Interviewer: A phenylalanine sits on a helix of the target, within a hydrophobic stretch bordered by charged residues. The target is the Activator of Hsp90 ATPase homologue 1/2-like C-terminal domain-containing protein from Cyanobacteriota, with this sequence: MPGLHTDIEIDAPRAAVWQALVHKEDWYRWNTFLFDQAPDRPFRQGHTVNLALRRLERDEKTVLNPLVTHLQPQRCLRWVAKIPGLRSEHVFQLQDIGPQRTKYSHQERLSGPLSRLFLPFIRQDERKGLRRMAQQLKRYVEYDYARERYR

The starting design is a 70-residue minibinder: HMSFQQIPEQFEANLADPEMSLPEALRDLRRAMRAYRRDRRALRADDDDDDDDDDEAEAAFEEFEEALLR

Computed backbone of the complex, before any changes:
């Protein structure tokens, strides 16, 4: 079963992209796909966080409490969220492609007994959500990073 | 209408209900999935039309149902 994937190139160093990605307490400033529900719980390998997602802009939020399975600073964040009959894995990866240029990748894999049933129903909306977040991350980091350098 | 998370939760509750048969739980699940799909289609607006998803969704449910009834 094909996974859900997006990537985008961001004109900023990997450290700047990583900072925006993992400081979920600041997502409210730029991210309309993922929402932090507990700002006092940072991403930490082996620990859960409390999030919500909104696949379409006018959608109701879906609550999730993923377990962080892998956290490699400035390179990779991976989590799994369990819903009855379903397992959702998200993988975020950053790769240098130049001195001030980063490739951001976001993959989602849906598995579990109900995954083949649910995937056709949600895949289009999920792709839109992943892509929307990627575009918002790019816009936020590129413009805010440039403005901070002038200030 | 049920959220994406409520649908599998309701299905598991129905499977645990001693007064609910497996065919009844499957009928309830199919109804909920069809209603969810209808609501998503309405929410997406016209520029996201893909009729192949409806056929794929029905085929996926048939496979799921056959696996459970085996």

How do the two meet?

Designer: That residue is the target's Phe121, and the binder's three helices gather around it and its neighbours Leu117 and Phe118. Helix 1 also reaches the target's Ile83 and Pro84. All structures and binding effects here come from computed models, not measurements.

Interviewer: What happens when the binder takes Gln5 to Thr, Pro8 to Leu, Arg37 to Met and Ala57 to Trp together?

Designer: Predicted affinity falls, so the starting design remains the reference, the best design so far. In it, Gln5 hydrogen-bonds to the backbone of target Val63, Pro8 rests on target Pro84 and Phe118, and Arg37 and Ala57 both meet target Phe121. The variant cannot be placed reliably on the target, and no single replacement can be blamed.

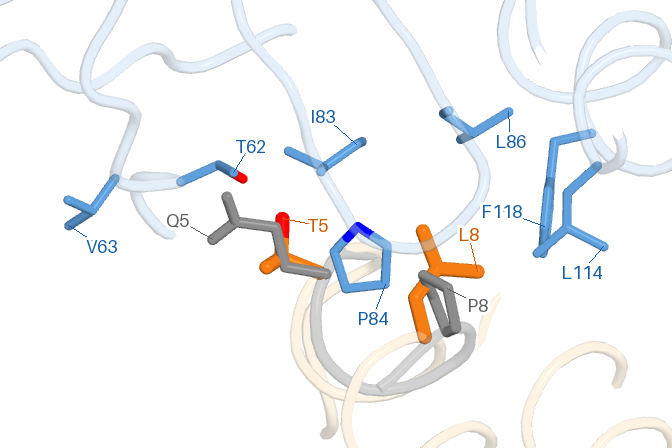
Pro8 to Leu and Gln5 to Thr, with old side chains gray, new ones orange and target residues, including Val63, Pro84 and Phe118, blue. The close-ups each come from a single predicted structure, whose polar contacts are dashed; a bond that most other predictions lack is treated as absent in the text.

Interviewer: And Pro8 to Lys alone, in helix 1?

Designer: This is expected to be a weaker binder. Its position on the target is uncertain, but a long, charged lysine plausibly suits the nonpolar surface of target Pro84 and Phe118 less well than proline's compact ring.

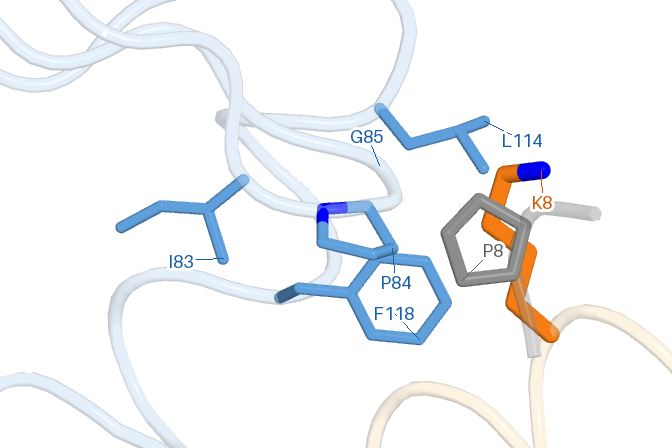
Pro8 to Lys beside target Ile83, Pro84 and Phe118.

Interviewer: What about Asp48 to Leu, in the loop after helix 2?

Designer: Predicted affinity is about the same. The aspartate only grazes target Gln124, and the leucine finds no lasting partner, so its hydrophobic surface apparently goes unused.

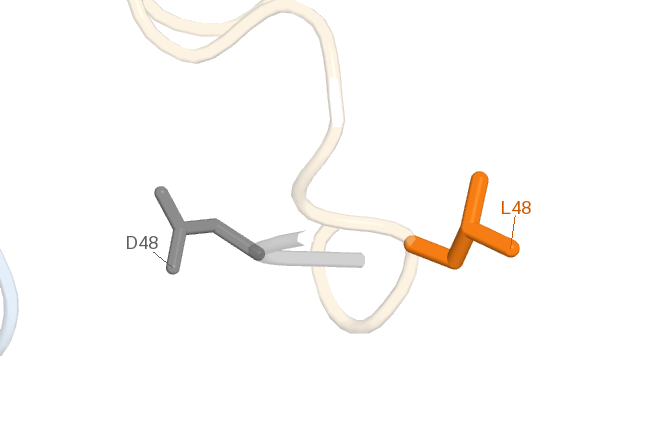
Asp48 to Leu, with the old binder overlaid on the new pose and no target residue near enough to draw.

Interviewer: Does Asp53 to Leu, in helix 3, make a difference?

Designer: Hardly any is predicted. Aspartate brushes target Pro120 and Gln124, whereas leucine settles against Gln124. Binder Arg44 meanwhile loses its hydrogen bond to that glutamine, so the effects may cancel.

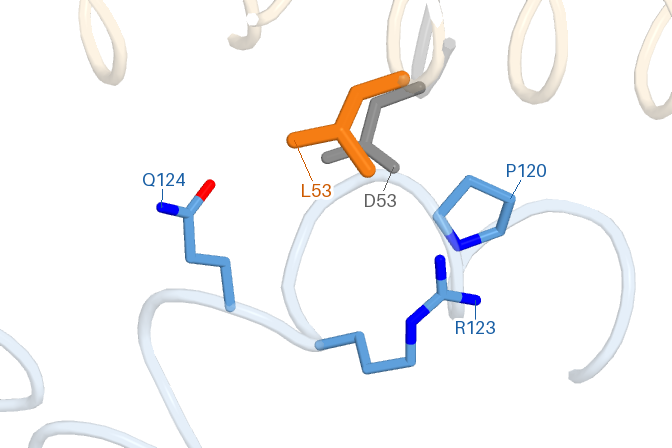
Asp53 to Leu near target Pro120, Arg123 and Gln124.

Interviewer: How does Asp39 to Arg fare, in helix 2?

Designer: It brings a predicted gain and becomes the reference. Neither side chain keeps contact with the target, so local contacts don't explain it. Elsewhere, binder His1 gains a hydrogen bond to target Glu60, while binder Phe4 and Pro8 reach target Leu110 and Leu114 respectively. Reversing a charge in this very acidic binder may act indirectly on how it sits.

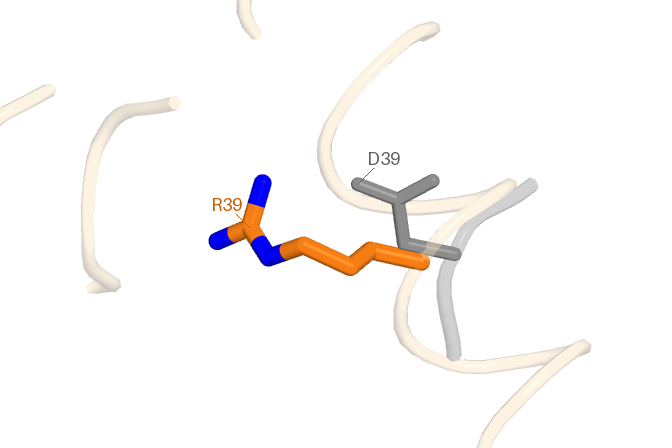
Asp39 to Arg, with no target residue close enough to show.

Interviewer: Suppose Glu9 to Tyr, Leu26 to Met, Arg40 to Gln and Ala57 to Gln come together.

Designer: Predicted affinity rises, and all four pass into the reference. In helix 1, Tyr9 covers target Ile83 as well as the Pro84 that glutamate touched, a natural setting for an aromatic ring. In helix 2, residue 26 has no stable target contact either way. Gln40 trades arginine's salt bridges with target Asp59 and Asp125 for hydrogen bonds, and gives up packing against Phe121 and Asp125.

In helix 3, Gln57 keeps alanine's contact with target Phe121, leans on Pro120 and hydrogen-bonds to that proline's backbone. Nearby packing shifts too, and binder Arg44 comes close to the like-charged target Lys128. The credit belongs to the set as a whole.

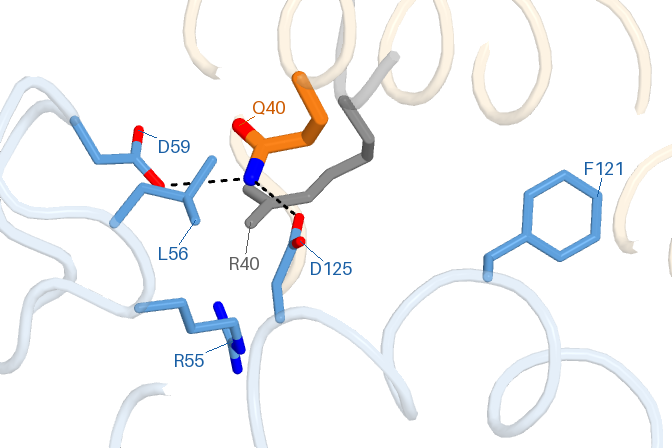
Arg40 to Gln among target Asp59, Phe121 and Asp125.

Interviewer: What does Gln5 to Val do in helix 1?

Designer: It leaves predicted affinity level. Valine loses the hydrogen bond to the backbone of target Val63, but still touches Thr62 and adds Ile83. Binder Asp47 also gains a salt bridge with target Lys128. These contacts may compensate, or the bond may be worth little.

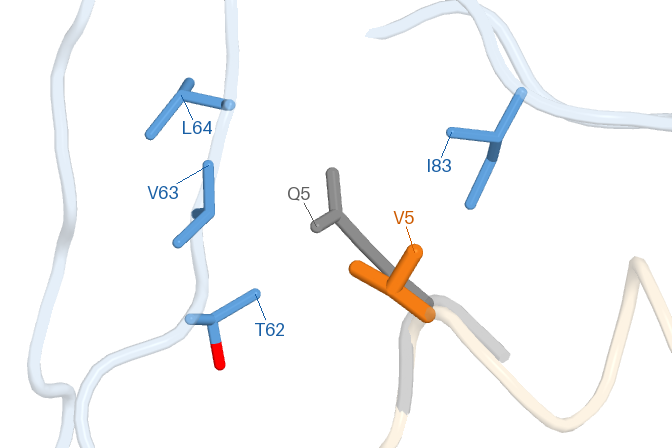
Gln5 to Val beside target Thr62, Val63 and Ile83.

Interviewer: And Ala45 to Leu, in the loop?

Designer: Neither a gain nor a loss is predicted. Alanine has no regular partner, and leucine only skims target Arg58, probably burying too little surface to matter.

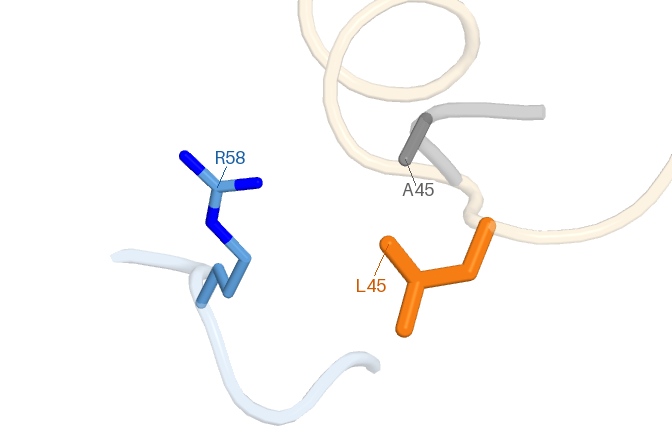
Ala45 to Leu near target Arg58, with the old binder overlaid on the new pose.

Interviewer: What comes of Phe11 to Leu, in helix 1?

Designer: It is expected to bind about as well. Both side chains lie against target Leu114, which suggests that this hydrophobic contact needs no aromatic ring. The reference keeps Phe11.

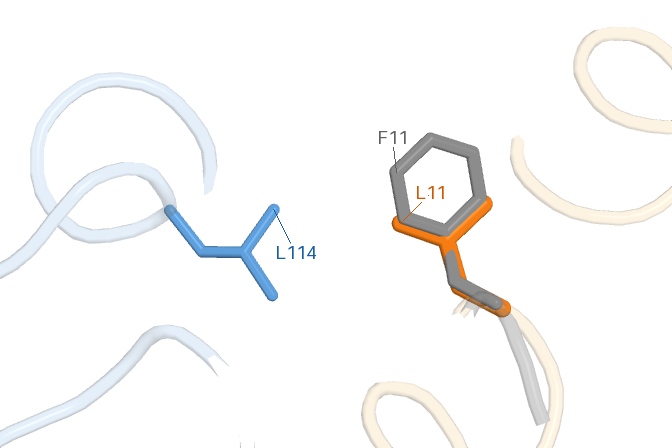
Phe11 to Leu next to target Leu114.

Interviewer: How about combining Pro8 to Ala, Gln57 to Ala, Ala59 to Glu and Phe64 to Tyr?

Designer: That is a predicted loss. Ala8 still touches target Pro84 and Phe118 but no longer Ile83 or Leu114, and Ala57 cannot make the hydrogen bond to target Pro120. Further along helix 3, residue 59 stays off the target, and Tyr64 meets target Leu114 and Leu117 as phenylalanine did. Binder Ile7, Tyr9 and Leu29 also lose packing. Positions 8 and 57 are the likeliest causes, though this variant cannot separate the four.

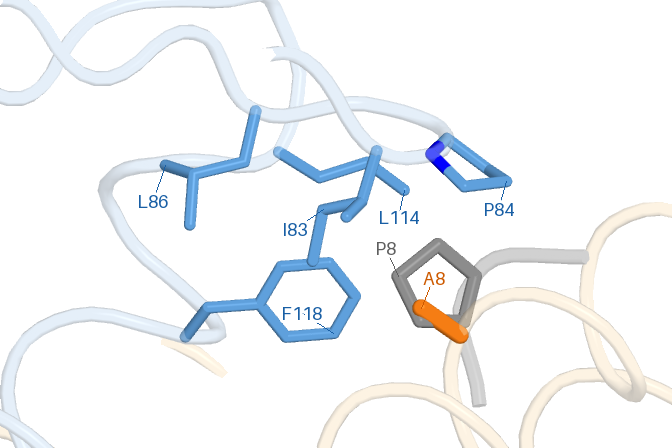
Pro8 to Ala among target Ile83, Pro84, Leu114 and Phe118.

Interviewer: What about Gln57 to Leu by itself?

Designer: Predicted affinity falls. Leucine preserves the packing against target Pro120 and Phe121, but its side chain has no donor for the proline's backbone carbonyl. That points to the hydrogen bond as the useful feature.

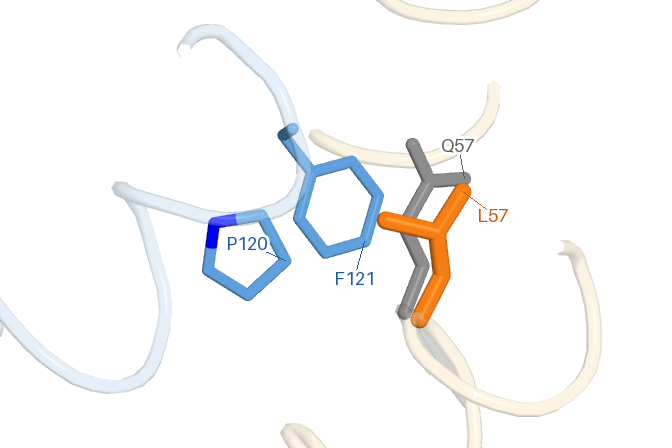
Gln57 to Leu beside target Pro120 and Phe121.

Interviewer: And Gln57 to Arg?

Designer: Predicted affinity holds steady, and Gln57 stays. Arginine keeps both the packing and the hydrogen bond to the backbone of target Pro120. It differs from glutamine in length and charge, so their shared ability to donate a hydrogen bond seems to be what counts.

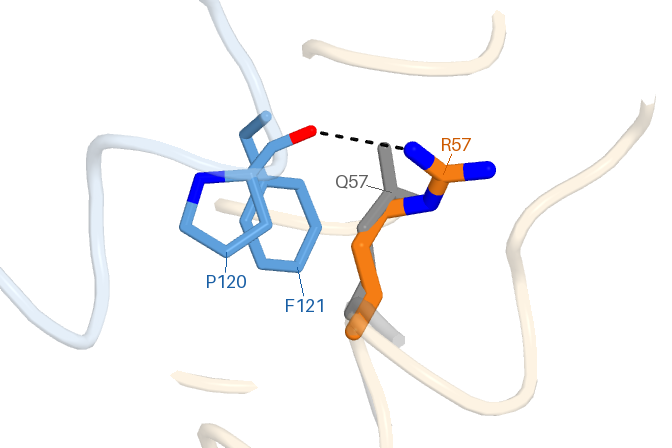
Gln57 to Arg with target Pro120 and Phe121.

Interviewer: What follows from Glu63 to Gln, also in helix 3?

Designer: The prediction scarcely moves. The salt bridge to target Arg116 disappears, and glutamine forms nothing lasting in its place. Surface salt bridges often contribute little because water competes for both charges, which may apply here.

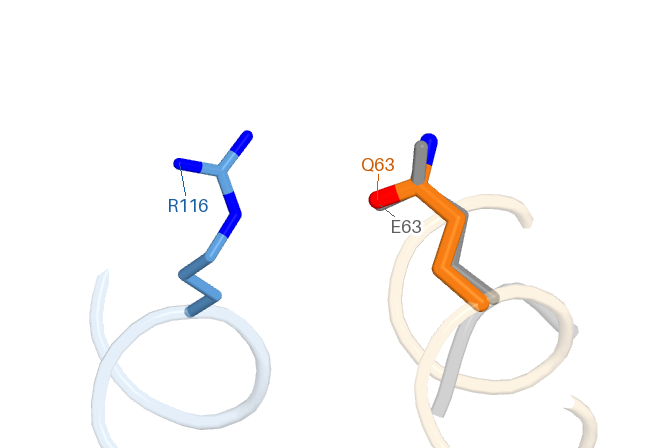
Glu63 to Gln near target Arg116.

Interviewer: And Phe61 to Leu, in the same helix?

Designer: This variant is expected to be a stronger binder and is the new reference. Leucine touches target Leu117 and Phe121 just as phenylalanine did, so the partners alone don't explain it. A smaller, branched side chain may fit that space more comfortably.

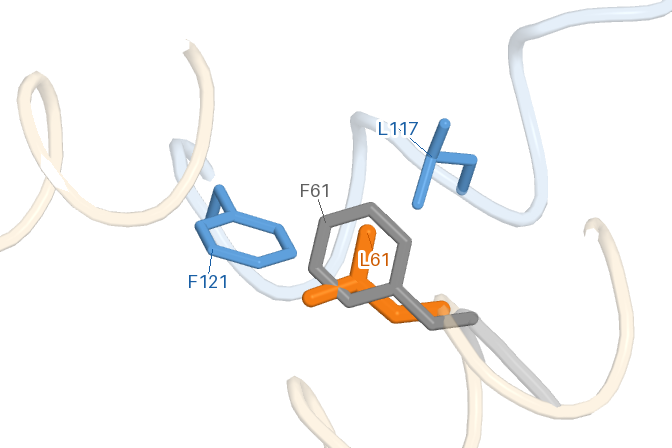
Phe61 to Leu beside target Leu117 and Phe121.

Interviewer: How does Pro8 to Val compare?

Designer: It gives a predicted loss. Valine retains target Pro84 and Phe118 but loses Ile83 and Leu114. Binder Phe4, Ile7 and Tyr9 each shed a contact too, although Leu29 picks up target Phe118. Being nonpolar appears insufficient here, and proline's ring may help seat this whole part of helix 1.

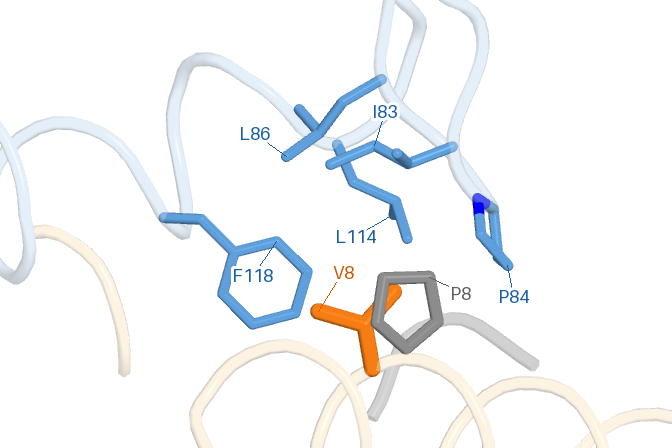
Pro8 to Val among target Ile83, Pro84, Leu114 and Phe118.

Interviewer: What happens with Gln5 to Asn?

Designer: Predicted affinity is essentially unchanged. The shorter amide still hydrogen-bonds to the backbone of target Val63, while its packing moves from Thr62 and Val63 to Thr62 and Ile83. Since valine is tolerated too, this position looks permissive.

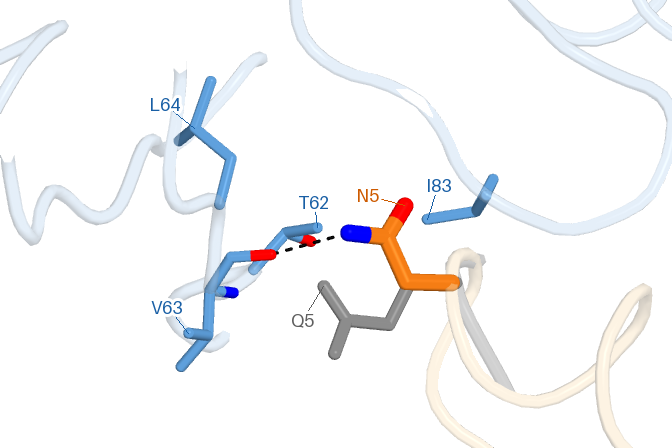
Gln5 to Asn beside target Thr62, Val63 and Ile83.

Interviewer: And Ser3 to Thr, just ahead of helix 1?

Designer: The two are expected to bind similarly. Either small hydroxyl side chain makes only glancing contact with target Glu60, and the extra methyl group finds no new partner.

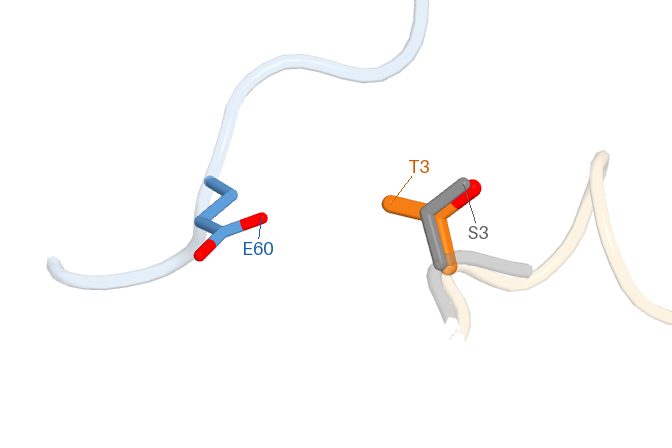
Ser3 to Thr near target Glu60.

Interviewer: What does Gln57 to Ile do?

Designer: It is expected to make a weaker binder. Isoleucine stays against target Pro120 and Phe121, and binder Gln5 gains contact with target Ile83, but the bond to the Pro120 backbone is gone. As with leucine, packing seems unable to replace it.

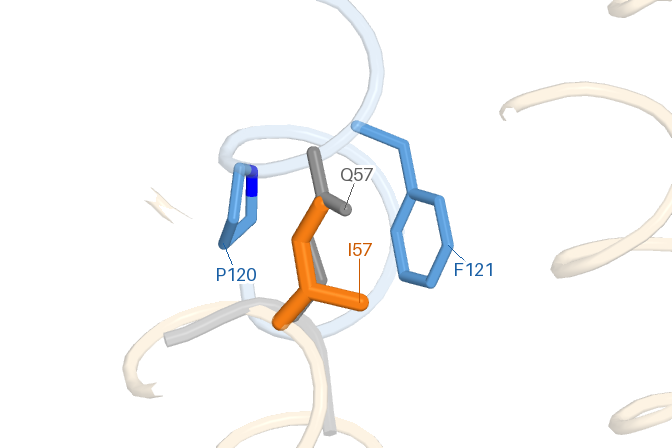
Gln57 to Ile next to target Pro120 and Phe121.

Interviewer: Which design comes out best overall?

Designer: The one carrying Glu9 to Tyr, Leu26 to Met, Asp39 to Arg, Arg40 to Gln, Ala57 to Gln and Phe61 to Leu. It is expected to be a far stronger binder than the start, and its interface is modelled with confidence. Its sequence is: HMSFQQIPYQFEANLADPEMSLPEAMRDLRRAMRAYRRRQRALRADDDDDDDDDDEQEAALEEFEEALLR

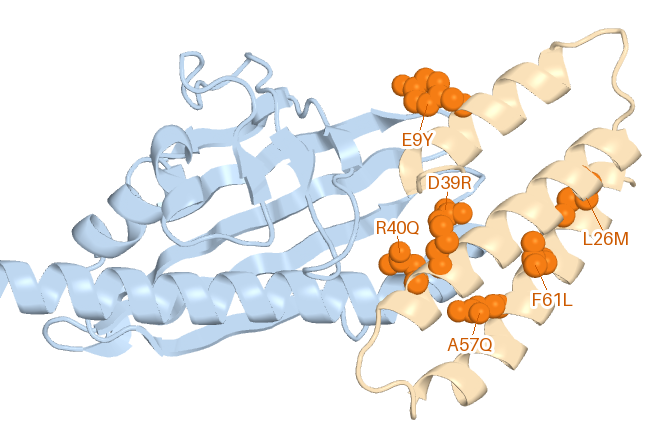
The whole final complex, with the target pale blue, the binder pale orange and side chains that differ from the start as orange spheres.

Interviewer: So what does this target want from a binder?

Designer: The predictions favor nonpolar cover over target Leu114, Leu117, Phe118 and Phe121, supplied by binder residues including Phe4, Ile7, Leu29, Met33 and Phe64. Leucine is preferred to phenylalanine at binder position 61, while either serves at 11. Position 8 favors proline, which spans from that patch to target Ile83 and Pro84. Position 57 favors a donor that reaches the backbone of target Pro120, either glutamine or arginine.

Binder Tyr9 over target Ile83 and Pro84, and Gln40 between target Asp59 and Asp125, have support only as part of a group. Binder Arg39 is favored without touching the target.

The predictions argue against lysine or valine at position 8 and leucine or isoleucine at 57. They show little to gain from leucines at peripheral positions 45, 48 and 53, and little sensitivity to the single replacements at 3, 5 and 63.